# Nanobody variants against a YbaB/EbfC family protein

Let's begin with the surface our nanobody covers: a strand of alternating charged and hydrophobic residues, the acidic loop that follows it, and parts of the neighbouring strand and helices. It belongs to a YbaB/EbfC family DNA-binding protein from Mycobacteroides abscessus.

Here is the target: MTTPTTGQPAVSGPAARSAQEIFESLDDHGKNDFVDKELDDVYDGLDRLIKKLGALKVKVESEDGRMAVTVAYNGRTVELYMDDGLTTQRDHLSLEREANELAALAWKEIQRMRQEIENKAIEFMPPG

And here is the starting nanobody: QVQLVESGGGLVQAGGSLRLSCAASGRTFSRSAMGWYRQAPGKQRELVAAISGDGDTDYGDFVKGRFTISRGNAKNTVYLQMNSLSVEDTAVYYCAAARIRITLDNGLILAGYVYWGQGTQVTVSS

Co-folded model of the target and the binder:
Amino acid sequence: MTTPTTGQPAVSGPAARSAQEIFESLDDHGKNDFVDKELDDVYDGLDRLIKKLGALKVKVESEDGRMAVTVAYNGRTVELYMDDGLTTQRDHLSLEREANELAALAWKEIQRMRQEIENKAIEFMPPG
Amino acid sequence: QVQLVESGGGLVQAGGSLRLSCAASGRTFSRSAMGWYRQAPGKQRELVAAISGDGDTDYGDFVKGRFTISRGNAKNTVYLQMNSLSVEDTAVYYCAAARIRITLDNGLILAGYVYWGQGTQVTVSS
């Protein structure tokens, strides 16, 4: 099976030079185990990244807190909240416009967070 | 006008306890994520605790189970119960409320804090 070449293995850079020396010192069983472990580490790192990105959701509230939109990592709106009194106070077009504005803000934040996660590999993003 | 008002700070002996309160007004926050940050002189502001509208919580690593965030019922109020205080906990504590909440894995991240309180001083003496 060919592996993608889009990224270097998730193993650390300075330790990679050491890893070459360790690999060359091993017997055949040790070499097979070393390769299997390196592949497992890459898959574990990629799996953690995919799960982190897939779990990303952003919720944005209107200024008065009576409307909120939640957007998932792929840009899909997964929840729209509106306070019950809101629908009797405003017409449909104004509600749709505000919901779209909140979704756009959420999408902008999603894009920022995706870029930060991808740039920092698998490091967890601290709160702002 | 939106306001967050902290109370309950003060001077306390090491090993003691304090309970901070934050009252939010000017809009409803009952479904919003709210939290506490602190800033000691010369240090960056850091997360102490956060709580979502659904009651999910997150804590800074330094808390180590000593602090508990909770939410008042329908009053836009959050509390921080602080136990086993040490001199390292001396700081100004700020209430924050987020219009933008980020969920990542099983963590709660309040990256878009739009509203901040004025802060309340907590001083822990030996």
């Amino acid at each position: 099976m060919t592996t993608p070449t889009t990224g270097q293995p998730a193993v650390s850079g300075p330790a990679a030079r050491s890893a070459q020396e360790i690999f060359e010192s091993l017997d055949d069983h040790g070499k097979n185990d070393f390769v299997d472990k390196e592949l497992d580490d890459v898959y574990d790192g990629l799996d953690r990244l995919i799960k982190k990105l897939g779990a990303l959701k952003v919720k944005v509230e209107s200024e008065d807190g009576r409307m909120a939109v939640t957007v998932a990592y792929n840009g899909r709106t997964v929840e729209l909240y509106m306070d019950d009194g809101l629908t009797t106070q405003r017409d449909h077009l104004s509600l749709e416009r505000e919901a779209n504005e909140l979704a756009a803000l959420a999408w902008k934040e999603i894009q920022r967070m995706r870029q930060e996660i991808e740039n920092k590999a698998i490091e967890f993003m601290p709160p702002g | 006008q939106v306001q967050l008002v902290e109370s309950g700070g003060g001077l306390v002996q090491a090993g003691g306890s304090l309970r901070l309160s934050c009252a939010a007004s000017g809009r409803t926050f009952s479904r919003s994520a709210m939290g506490w940050y602190r800033q000691a002189p010369g240090k960056q502001r850091e997360l102490v605790a956060a709580i979502s509208g659904d009651g999910d919580t997150d804590y800074g690593d330094f808390v180590k189970g000593r602090f508990t965030i909770s939410r008042g019922n329908a009053k836009n109020t959050v509390y921080l119960q602080m136990n086993s205080l040490s001199v390292e906990d001396t700081a100004v504590y700020y209430c924050a409320a987020a219009r933008i909440r980020i969920t990542l894995d099983n963590g709660l991240i309040l990256a878009g804090y739009v509203y901040w309180g004025q802060g309340t001083q907590v001083t822990v003496s030996s």

Numbering runs sequentially along each chain, without an antibody scheme. Every structure and binding outcome I describe comes from computation rather than experiment. Each candidate is built on the current lead, the best design so far, and compared with it.

Candidate 1. The binder with A111Q is predicted to be a weaker hit than the starting design. A111, in CDR3, only grazes the target's helical residue E109. Glutamine is longer and more polar, so it may fit poorly there, but the variant has no reliable pose to confirm that. We keep alanine.

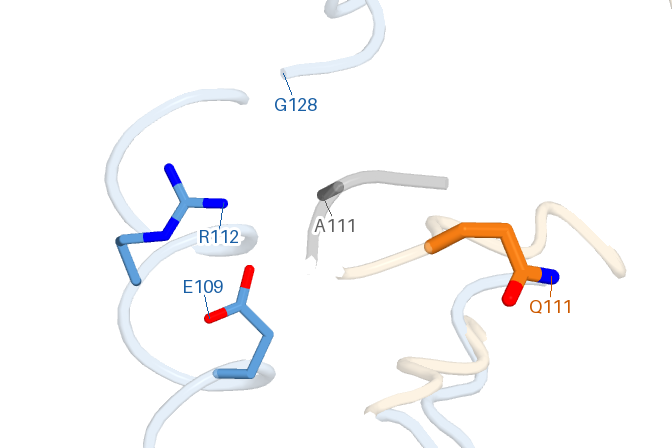
A111Q laid onto the earlier pose near target E109 and R112, with the old side chain gray, the new one orange and target residues blue. Here and below, any dashes link polar atoms that lie close in one sampled model; only those that persist from model to model count as bonds in the text.

Candidate 2. Should L104G be adopted, we expect the target to be held far more tightly. This CDR3 leucine rests against target K52 and L56, whereas glycine just brushes A55. Elsewhere, the binder's I100 takes over from I102 in contacting target E109. Glycine's flexibility may let this version of the loop settle better. This becomes the current lead.

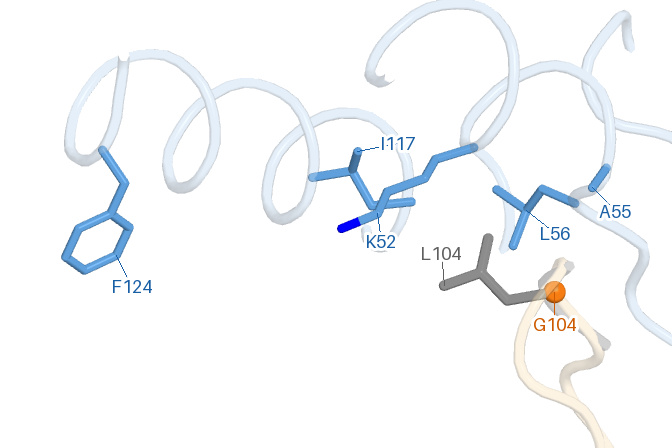
L104G beside target K52, A55 and L56.

Candidate 3. Predicted engagement of the target by the V114L variant is about unchanged. Neither valine nor leucine makes a lasting target contact from this CDR3 position, so the extra carbon probably has little to act on. Valine stays.

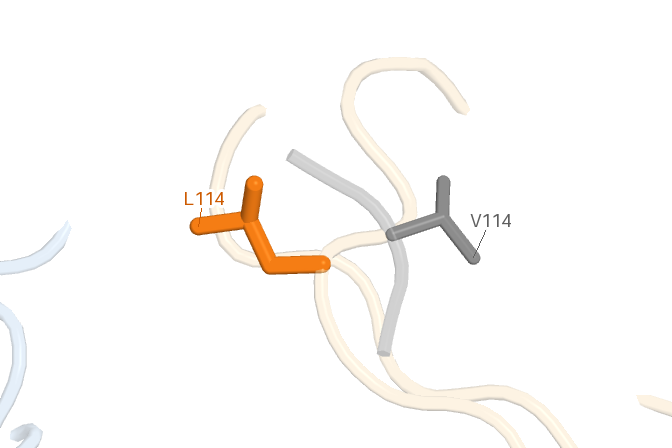
V114L, with no target residue close enough to draw.

Candidate 4. Adding R99H to the binder should make binding far weaker. In CDR3, R99 pairs its backbone with that of target E61, makes further hydrogen bonding to that backbone, and lies against E61 and E63. The histidine variant cannot be placed with confidence. Shorter and mostly neutral, histidine seems a poor substitute beside these acidic residues.

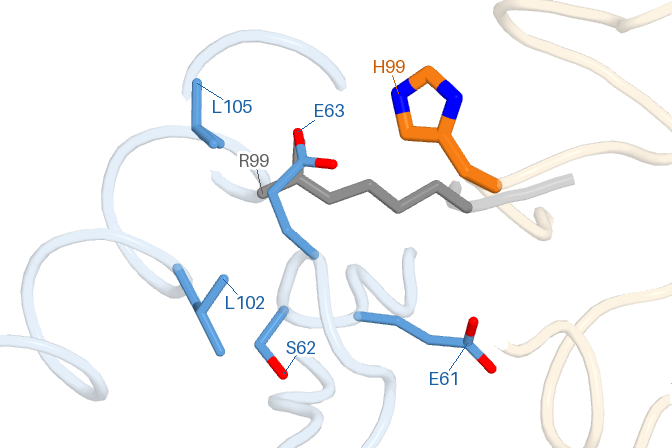
R99H near target E61, S62 and E63.

Candidate 5. When R99L is introduced, the modelled complex is far weaker. Leucine offers a hydrophobic surface, but its side chain has neither a charge nor a hydrogen-bond donor for target E61 and E63. No dependable pose emerges, and I infer that leucine's packing cannot replace arginine's polar interactions.

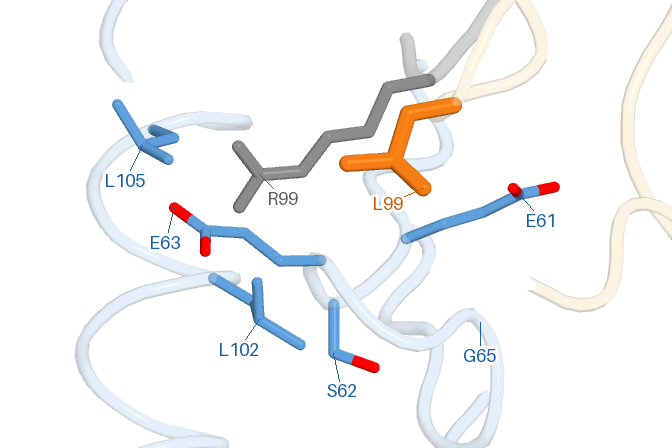
R99L laid onto the earlier pose near target E61, E63 and L102.

Candidate 6. Under R27Y, the predicted affinity moves downward. R27, in CDR1, forms a salt bridge with target E61 and leans on D64. Tyrosine keeps the D64 contact but loses the salt bridge, which is the likely cost. We keep arginine.

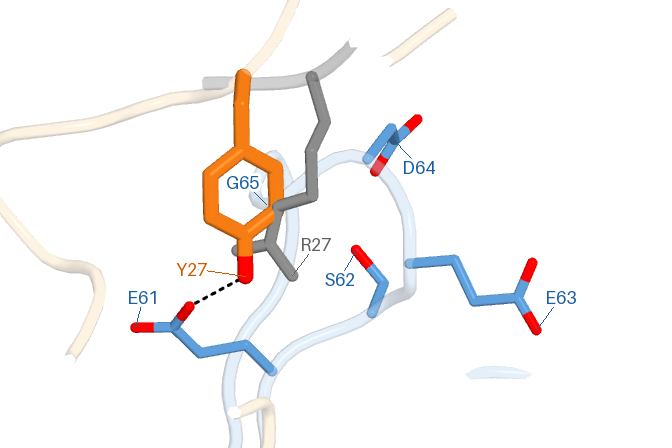
R27Y beside target E61 and D64.

Candidate 7. The binder with R99S is computed to be a far weaker hit than the current lead. Serine can form hydrogen bonds, yet the variant finds no convincing position on the target. Taken with histidine and leucine, this suggests that the patch around target E61 and E63 calls for arginine's reach and charge.

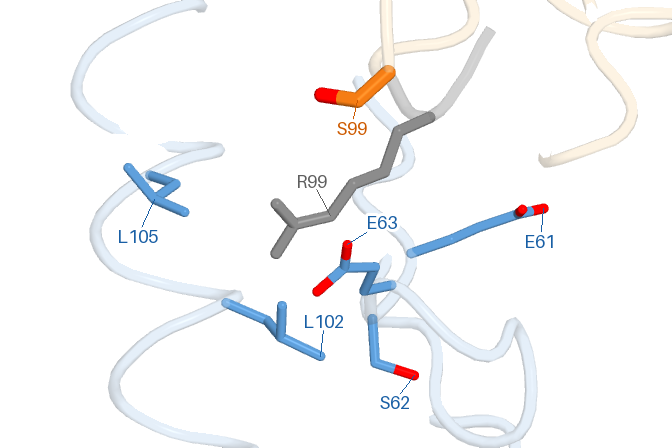
R99S with target E61, S62 and E63.

Candidate 8. Should G104I be adopted, the predicted hold on the target is far weaker. Glycine makes only glancing contact with target A55, and with isoleucine the pose becomes uncertain. A side chain that branches right beside the backbone may restrict the loop, though the contacts can't establish that. Glycine stays.

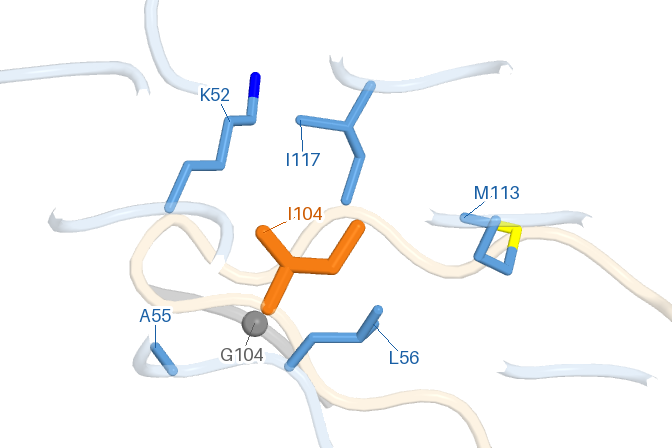
G104I near target K52, A55 and L56.

Candidate 9. Modelled engagement by the R27E variant wanes sharply. We are putting a negative charge where arginine pairs with target E61 and touches D64. There is no trustworthy pose, but repulsion from those acidic residues would explain why glutamate fares worse than neutral tyrosine.

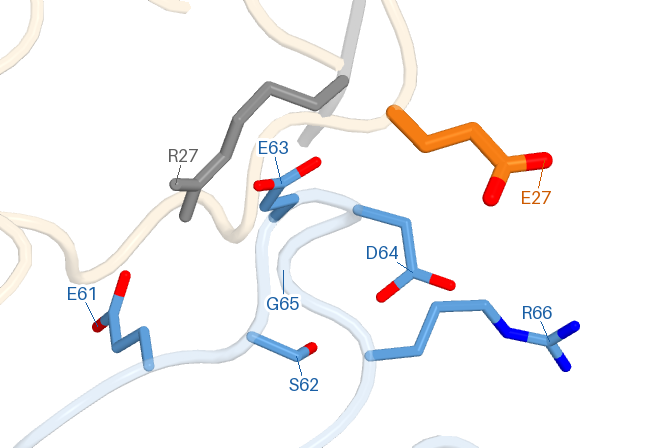
R27E beside target E61, E63 and D64.

Candidate 10. Adding R31L/A98V/I102T should make binding far weaker. In the current lead, R31 of CDR1 lies against target Y81. In CDR3, A98 skims target E61, and I102 nestles against target V58 and M113. The mutations remove a charge, add bulk and put a polar group at a hydrophobic contact. With all three together and no reliable pose, we can't assign the blame.

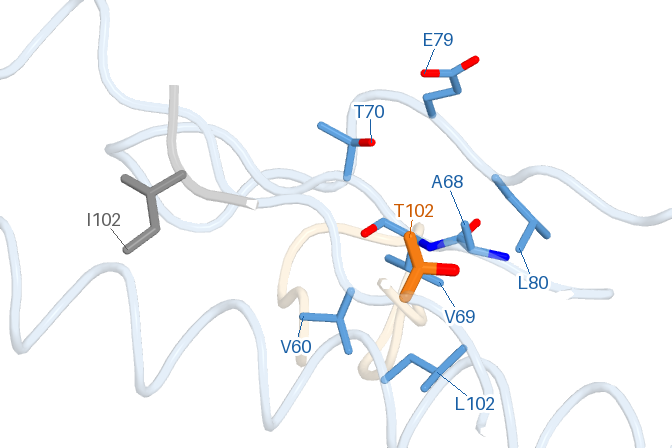
I102T laid onto the earlier pose, with target V60, E79 and L102 among the residues drawn.

Candidate 11. When R99W is introduced, the complex is predicted to be far weaker. Tryptophan is large and can donate a hydrogen bond, but it is rigid and uncharged, and the variant has no well-defined placement. Size alone apparently cannot reproduce what arginine does at target E61 and E63.

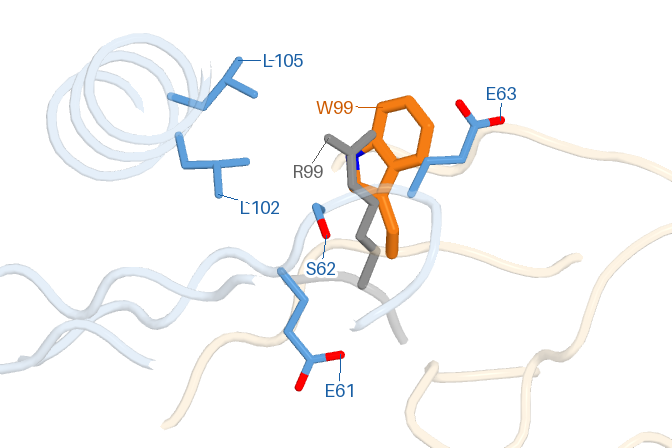
R99W near target E61, E63 and L105.

Candidate 12. Under I100Y/G104L/D105V, the computed affinity moves steeply downward. Before these CDR3 mutations, I100 sits against target V60 and E109, G104 grazes A55, and D105 lightly meets K52 and A55. Afterwards, the pose is unresolved. Tyrosine might crowd the strand, or valine might disturb the loop, but neither is tested alone. The current lead still carries only L104G.

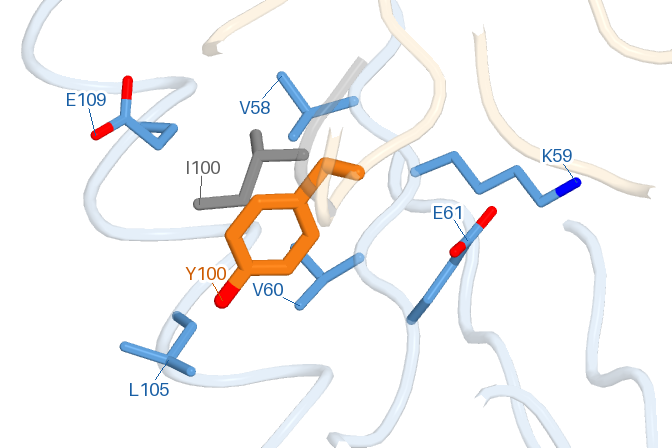
I100Y laid onto the earlier pose near target V60, L105 and E109.

Candidate 13. The binder with R101A/G104L/A111P is predicted to be a stronger hit than the current lead. Within CDR3, A101 keeps the backbone hydrogen bond to target K59 while shedding a positive charge near that lysine. L104 meets target L56, and P111 brushes E109 and R112, where alanine had no steady contact. CDR1 gains too: T28 pairs its backbone with target D64, and R31 adds a backbone hydrogen bond to K59 and a salt bridge with E79. Less repulsion or a stiffer loop could be helping, but no single mutation can take the credit. All three carry forward.

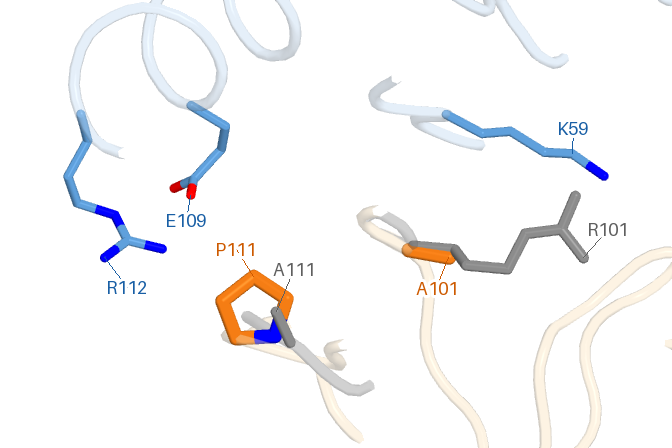
R101A and A111P with target K59, E109 and R112.

Candidate 14. Should A101V be adopted, we expect the target to be held more tightly. Valine preserves the backbone bond to target K59 and adds packing against that residue, although the binder's R99 stops packing against target E61. Valine favors strand geometry and suits the hydrocarbon stem of lysine, either of which could explain the gain. This is now the current lead.

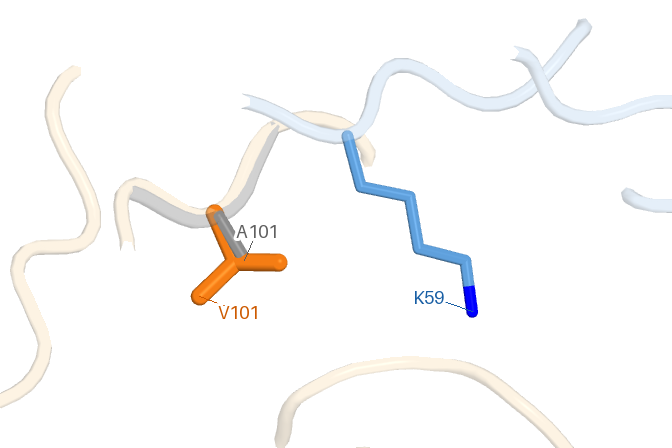
A101V beside target K59.

Candidate 15. Computed engagement by the V114L variant remains about the same in this new background. Once again, neither side chain holds a steady contact with the target, so the mutation is not carried forward.

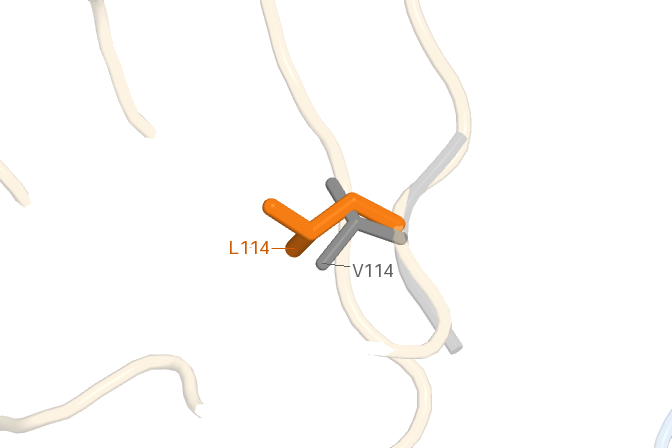
V114L, with no target residue within drawing distance.

Candidate 16. Adding R27Y to the current lead should make binding far weaker. Tyrosine still touches target D64, but gives up the E61 salt bridge and a hydrogen bond to the E63 backbone. The binder's V101 also loses its packing against target K59. These additional losses may explain why the penalty is larger than in candidate 6. Arginine stays.

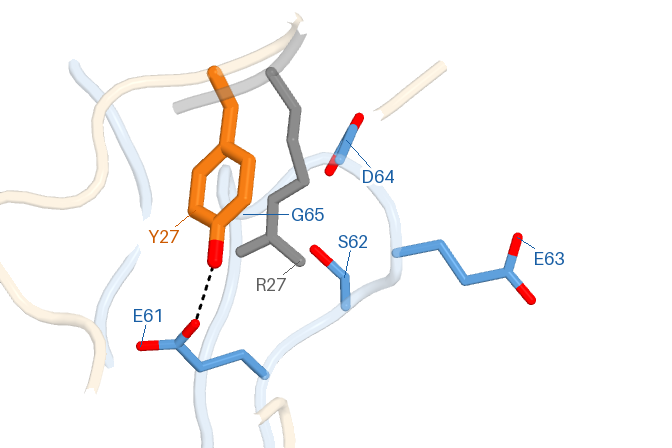
R27Y near target E61, E63 and D64.

That leaves candidate 14 as the best design overall: QVQLVESGGGLVQAGGSLRLSCAASGRTFSRSAMGWYRQAPGKQRELVAAISGDGDTDYGDFVKGRFTISRGNAKNTVYLQMNSLSVEDTAVYYCAAARIVITLDNGLILPGYVYWGQGTQVTVSS

It differs from the start by R101V/A111P, ranks far above it, and has a confidently predicted interface.

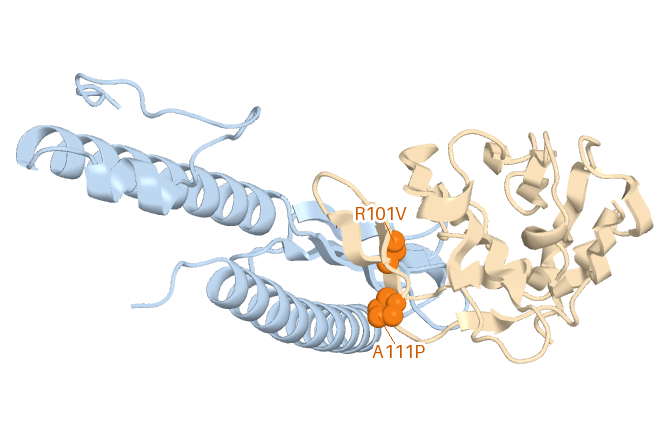
The final complex, with the target pale blue, the binder pale orange and side chains that differ from the start as orange spheres.

So what does this target want from a binder? The predictions favor a CDR3 that runs along the target's strand, with binder residues 99, 101 and 103 pairing backbone to backbone with E61, K59 and K57. They favor arginine at binder positions 27 and 99, facing the acidic stretch from E61 to D64, and valine over alanine at 101, beside K59.

Around that core, the binder's I100, I102 and I109 provide hydrophobic cover for target V60, V58 and M113. In CDR1, R31 reaches target E79 and Y81, and S32 hydrogen-bonds to E61. None of these supporting positions is tested alone. Binder position 104 seems to depend on context, since glycine helps the starting loop greatly while the best design carries leucine. At 114, valine and leucine serve equally well.

The predictions argue against glutamine at 111 and isoleucine at 104. Most consistently, they argue against giving up the long, positively charged side chains at 27 and 99.